Engineer: The target is NinB from Dyadobacter, possibly just one domain of it: MEQTFIIANEQVRKNAMSALMDAPIGSGVSFTKKKKTRQQEKYLHVIINIICKHNGADPDDLKDDIKIPILGFTEHTHNGNTYVRVKSSKHISDDQYGKLIDAALIVADFLNIKIHPPSYYGYQFHDPRS

The starting nanobody, numbered sequentially along the chain, is: QVQLVESGGGLVQAGGSLRLSCAASGIDFPKLQFAWYRQDPGKQRALVARIFHSHLKTYDDSVKGRFTISRDNAKNTVHLQMNSLKPEDTAVYYCNAQEFLSGNEYWGQGTQVTVSS

Analyst: All structures and binding effects here are computed, and none is measured.

Engineer: The first design is F100->L, in the binder's CDR3. The phenylalanine rests against target P69, A103, I106 and V107. What happens?

Analyst: Predicted binding is stronger, so this becomes the baseline. Leucine keeps those partners and adds target F110. Its flexible, branched side chain may fit this hydrophobic patch better than a flat ring.

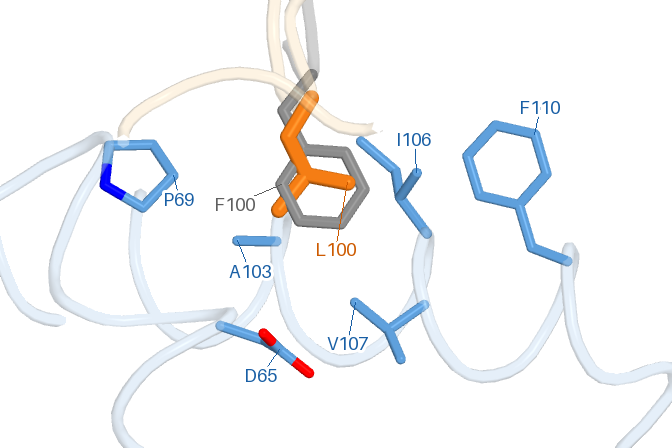
F100->L near target P69, A103, I106, V107 and F110, with the old side chain gray, the new one orange and target residues blue. Throughout, dashed lines are the polar contacts of just the one model drawn; some don't hold up in repeat predictions, and the text doesn't count them.

Engineer: With leucine on that patch, what does L100->A do?

Analyst: It is far inferior by the score, and no reliable binding pose emerges. A methyl group probably leaves too much of the patch unfilled.

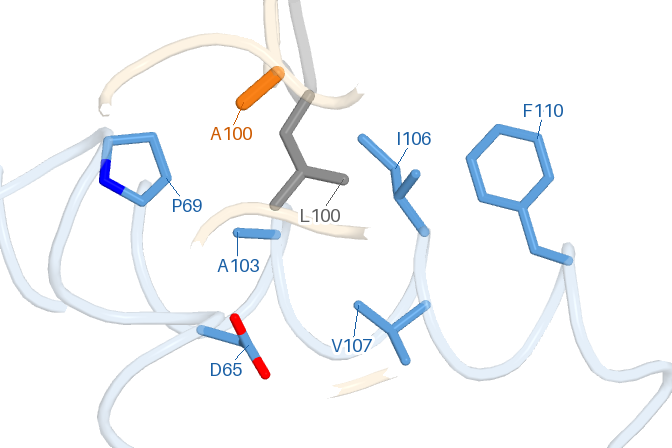
L100->A beside target A103, I106, V107 and F110.

Engineer: And L100->N, replacing the same leucine?

Analyst: Predicted binding is much weaker, again with an uncertain pose. Asparagine is near leucine in size, but its amide would likely shed water without finding hydrogen-bond partners. Polarity seems to matter as well as bulk.

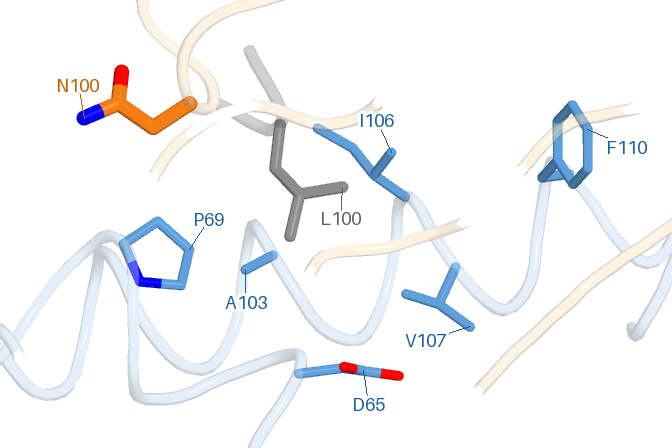
L100->N beside target A103, I106, V107 and F110.

Engineer: Next is P30->E/L56->V/L101->Q. In CDR1, P30 lies against target F73 and V84. In CDR2, L56 grazes target N55, A57, D65 and L111. In CDR3, L101 meets target I70, D102 and A103.

Analyst: The combination is predicted to be very harmful, and the binder cannot be placed with confidence. Polar groups at 30 and 101 may disrupt nonpolar packing, but no single substitution can be blamed.

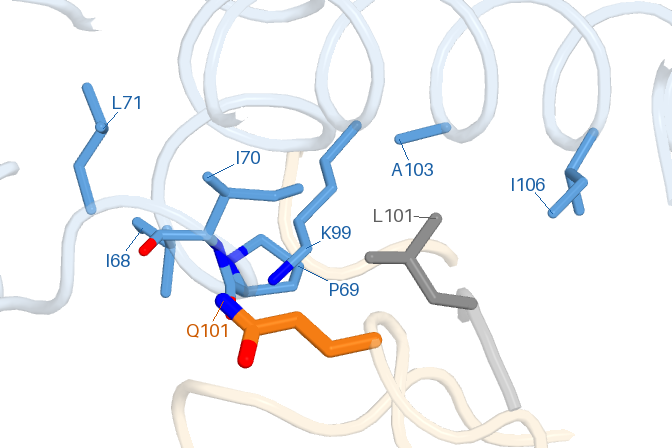
L101->Q, laid onto the earlier design's pose, near target P69, I70, K99 and A103.

Engineer: What about R50->W in CDR2, where arginine leans on target F110?

Analyst: The score hardly moves, and the baseline stays. Tryptophan touches target F110 and L111, while binder Q33 loses F110 and binder H53 loses a backbone hydrogen bond to target D65. Gains and losses may cancel.

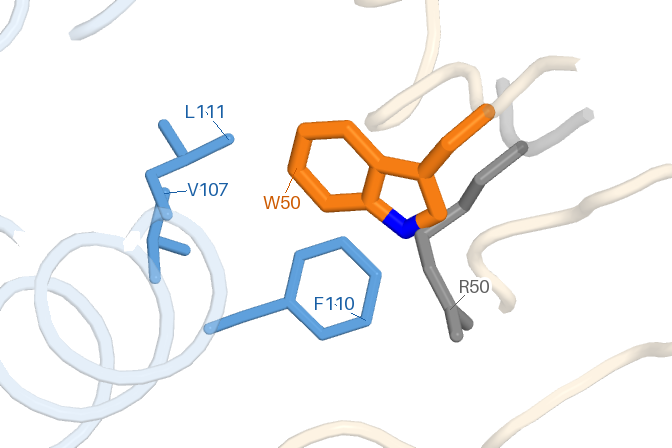
R50->W beside target V107, F110 and L111.

Engineer: Also in CDR2, S54 touches target D61 and hydrogen-bonds to D65 through both backbone and side chain. How does S54->Q fare?

Analyst: It is superior by the score and becomes the baseline. Glutamine keeps the backbone bond, packs against target I68 and hydrogen-bonds to the backbone of target V84. Its length plausibly lets it bridge the helix and the strand.

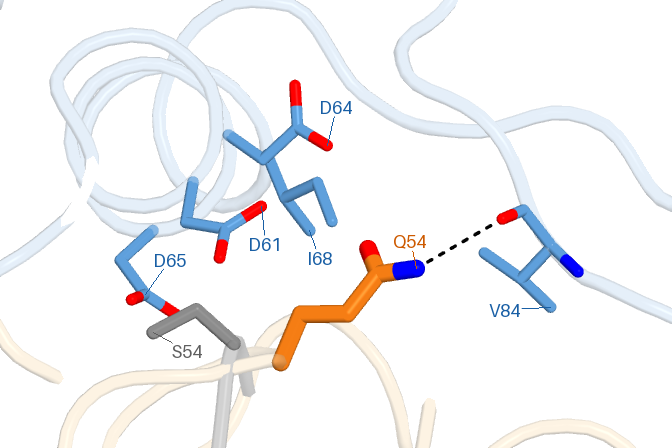
S54->Q among target D61, D65, I68 and V84.

Engineer: T58, further along CDR2, contacts target L111. Does T58->D matter?

Analyst: It is predicted to be harmless, with no gain, so it is not kept. Aspartate still touches L111, suggesting that this position tolerates a charge.

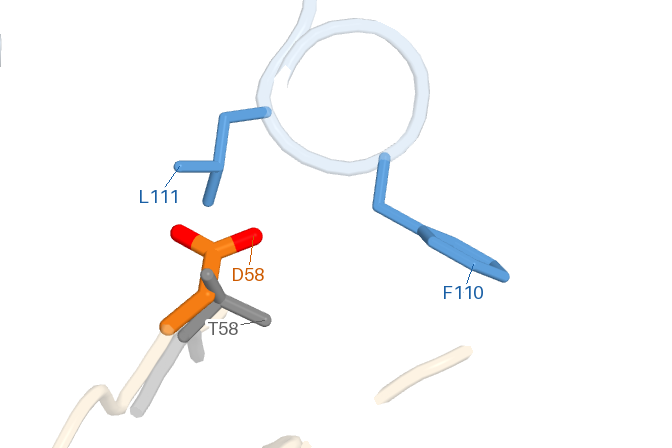
T58->D beside target F110 and L111.

Engineer: Then H53->I/Q98->V. In CDR2, H53 hydrogen-bonds with target D65 and packs against D65, I68 and P69. In CDR3, Q98 only brushes target F110.

Analyst: The pair is predicted to be helpful, and both carry forward. I53 keeps the packing without the hydrogen bonds, and V98 has no consistent target contact. Binder K31 gains target I68, while binder Q54 trades its bond to target V84 for packing. Isoleucine may suit the nonpolar I68 and P69, but the credit cannot be divided.

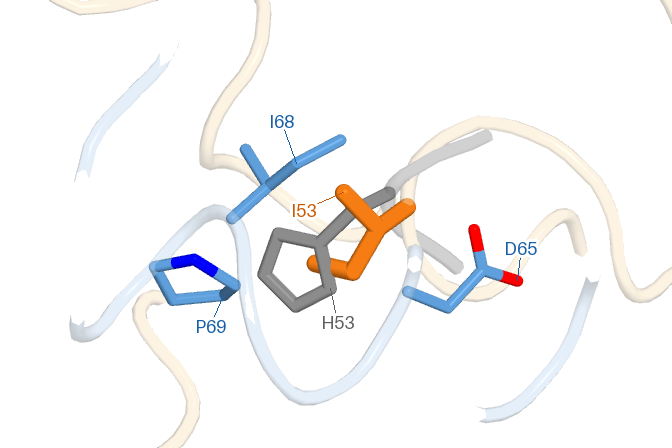
H53->I against target D65, I68 and P69.

Engineer: What comes of P30->L, where proline sits on target F73 and V84?

Analyst: Predicted binding is much weaker. Leucine holds F73 but not V84, and neighbouring binder K31 loses target I68, P69 and F73. Proline's rigid ring may set the shape of CDR1.

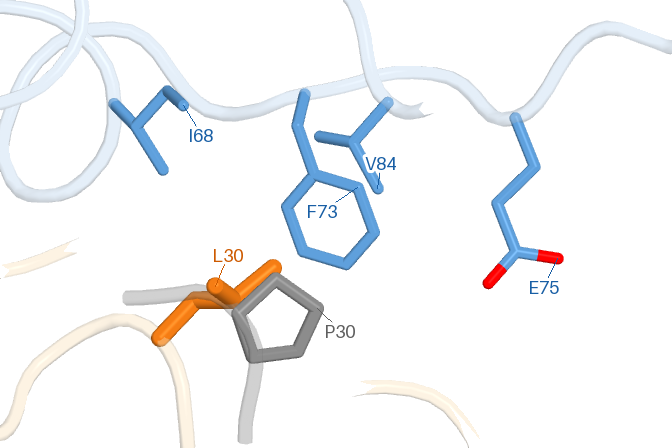
P30->L near target I68, F73 and V84.

Engineer: Q54 now packs against target V84, with its backbone bonded to target D65. What about Q54->M?

Analyst: That design is far inferior by the score. Methionine keeps the backbone bond but meets target I68 instead of V84, and binder K31 loses I68. Length alone seems insufficient. The amide may matter, though the contacts do not fully explain so large a drop.

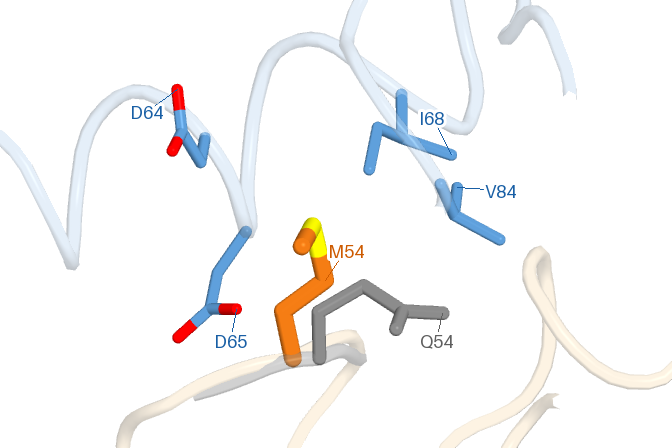
Q54->M among target D64, D65, I68 and V84.

Engineer: L56 makes a backbone hydrogen bond to target D65. How does L56->I compare?

Analyst: Predicted binding is essentially unchanged, and leucine stays. Isoleucine preserves the bond and adds packing with target D61 and L62, so extra contacts need not bring a benefit.

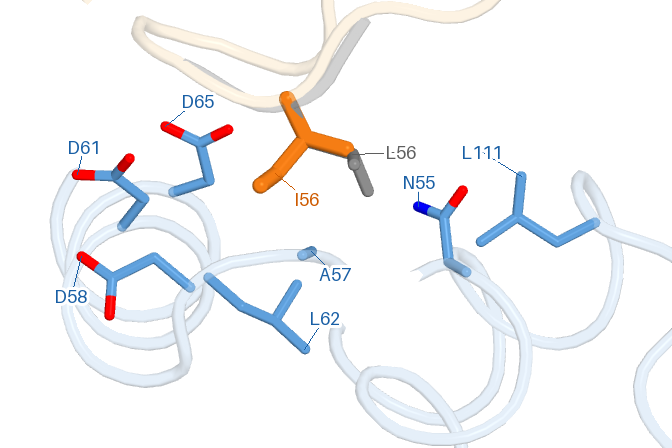
L56->I near target D61, L62 and D65.

Engineer: And V98->P, where valine has no lasting contact with the target?

Analyst: It is predicted to be harmful. Proline makes no lasting contact either, and binder K31 loses target I68. The effect is probably indirect: proline removes a backbone NH and may distort the base of CDR3.

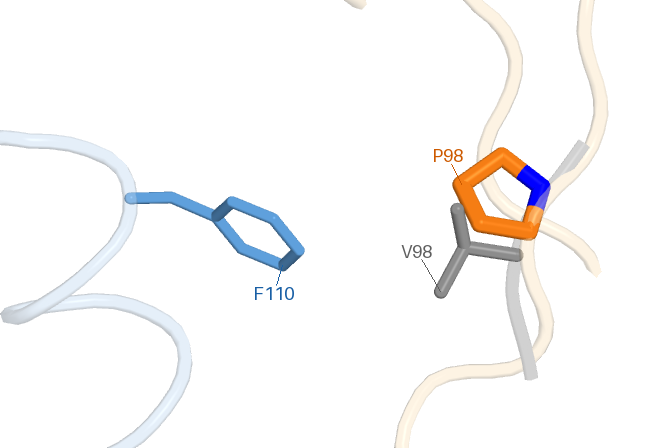
V98->P near target F110.

Engineer: Back at the proline on target F73 and V84, what does P30->M give?

Analyst: It is inferior by the score, though less severely than leucine. Methionine touches target I68 and F73, but binder K31 loses both, and framework N73 loses target V84. Its flexibility may ease the fit without replacing proline's hold on the loop.

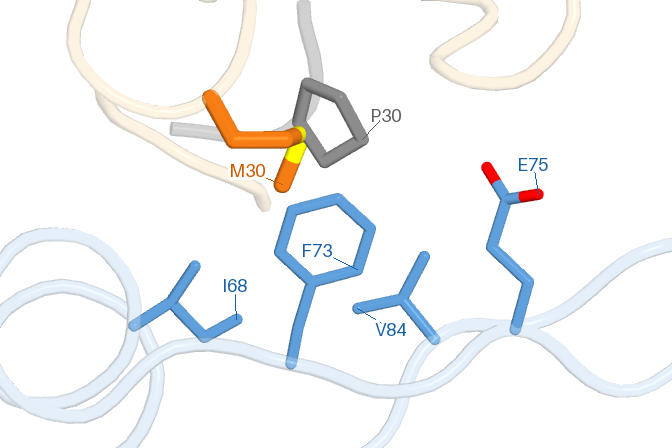
P30->M near target I68, F73 and V84.

Engineer: Consider Q33->N/I53->F. Q33 in CDR1 touches target F110, and I53 covers target D65, I68 and P69.

Analyst: The score is about level, so neither is adopted. N33 falls out of steady contact, while F53 leaves I68 and extends to target L62, I66 and V107. Binder L56 loses its backbone bond to D65. The broader packing may offset these losses, but the separate effects are unknown.

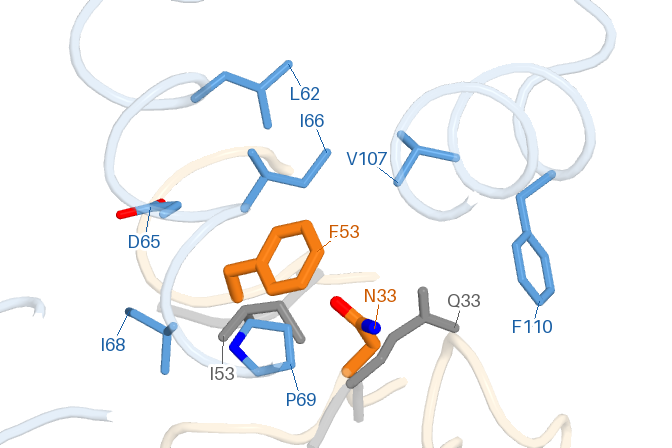
Q33->N/I53->F near target L62, D65, I66, P69, V107 and F110.

Engineer: How about L56->V/T58->D/G103->R? L56 has its backbone bond to target D65, T58 grazes target L111, and G103 in CDR3 has no regular partner.

Analyst: Predicted binding is stronger, and all three enter the baseline. V56 keeps the bond and packs against target A57, D61 and L62, and binder D58 meets target L111. R103 lies on target I106 and forms a salt bridge with target D109. That charge pairing is a plausible contributor, especially as T58->D alone is neutral in an earlier design, but neither R103 nor V56 is isolated.

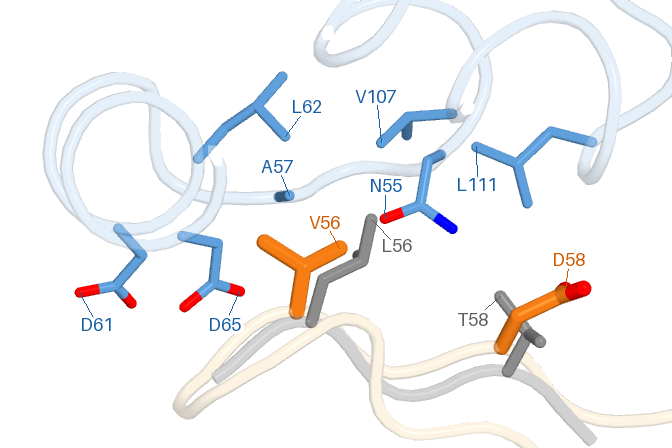
L56->V and T58->D near target A57, D61, L62, D65 and L111.

Engineer: H55 in CDR2 packs against target D61 and D65, with a backbone bond to D65. What does H55->Y change?

Analyst: It is predicted to be harmless but no better, so histidine remains. Tyrosine retains those contacts, adds target D64 and hydrogen-bonds to the backbone of target V84. The new bond may only repay the cost of displacing water.

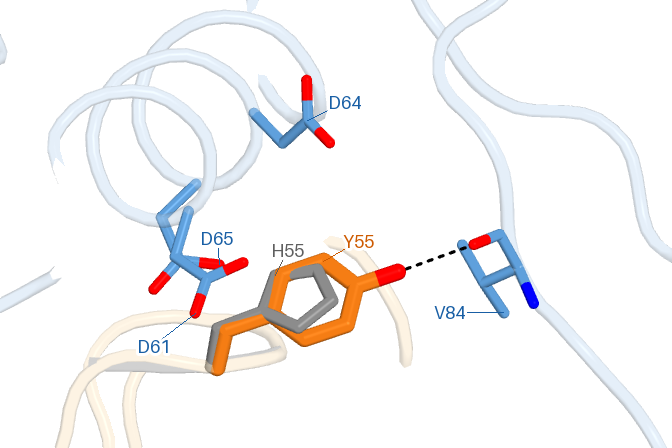
H55->Y among target D61, D64, D65 and V84.

Engineer: Now V56->W/L101->I. V56 nestles against target A57, D61 and L62, and L101 against target I70, K99, D102 and A103.

Analyst: This design is far inferior by the score. W56 keeps the backbone bond to target D65 but packs only against N55 and A57, while I101 retains just I70 and A103. Binder F52 and D58 lose target L111, and binder L100 loses A103. Tryptophan may be too bulky, or isoleucine the wrong shape, or both.

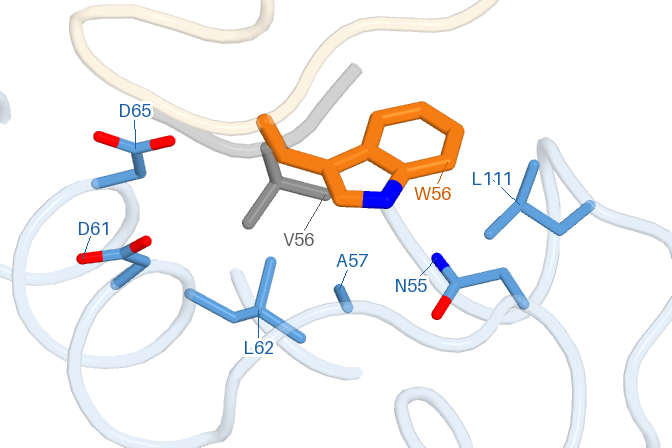
V56->W near target N55, A57, D61, L62 and D65.

Engineer: In the baseline, L100 contacts target A103, I106 and V107. What about L100->V?

Analyst: Predicted binding is weaker, and leucine stays. Valine reaches only A103. It fares better than alanine or asparagine do in an earlier baseline, which fits a site needing both hydrophobicity and reach.

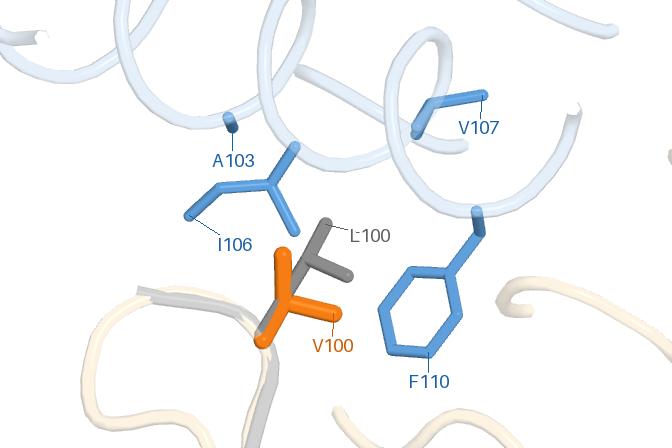
L100->V beside target A103, I106, V107 and F110.

Engineer: Which design is best overall?

Analyst: The one carrying H53->I/S54->Q/L56->V/T58->D/Q98->V/F100->L/G103->R. It is far superior to the start by the score, with a confidently predicted interface. Its sequence is: QVQLVESGGGLVQAGGSLRLSCAASGIDFPKLQFAWYRQDPGKQRALVARIFIQHVKDYDDSVKGRFTISRDNAKNTVHLQMNSLKPEDTAVYYCNAVELLSRNEYWGQGTQVTVSS

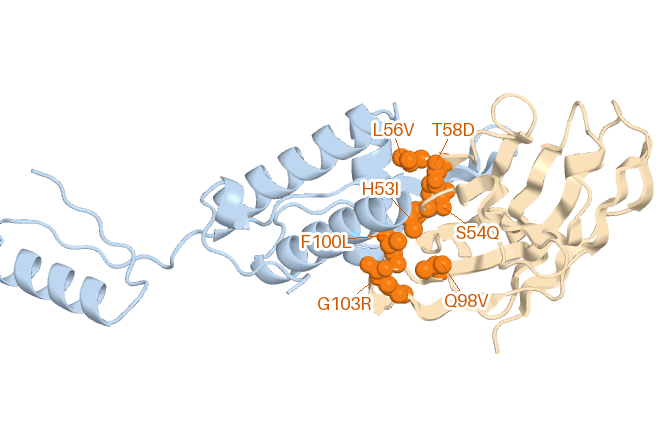
The whole final complex, with the target pale blue, the binder pale orange and side chains that differ from the start as orange spheres.

Engineer: So what does this target want from a binder?

Analyst: The predictions favor nonpolar cover for the helical face bearing target A103, I106, V107 and F110. Leucine is the best residue tried at binder 100, flanked by F52 on target V107, F110 and L111, and L101 on target I70 and A103. Binder R103 pairs with target D109, though its own contribution is uncertain.

They also favor a CDR2 whose backbone at 54 to 56 hydrogen-bonds to target D65, with glutamine at 54 reaching target I68 and V84. A hydrophobic residue at 53 and a modest aliphatic one at 56 fit well. In CDR1, proline at 30 is preferred against target F73 and V84. Binder positions 50, 55 and 58 tolerate the alternatives tried alone.

The predictions argue against small or polar residues at 100, replacing P30, methionine at 54 and proline at 98. Tryptophan at 56 and changes to L101 are suspect, but appear only in combinations.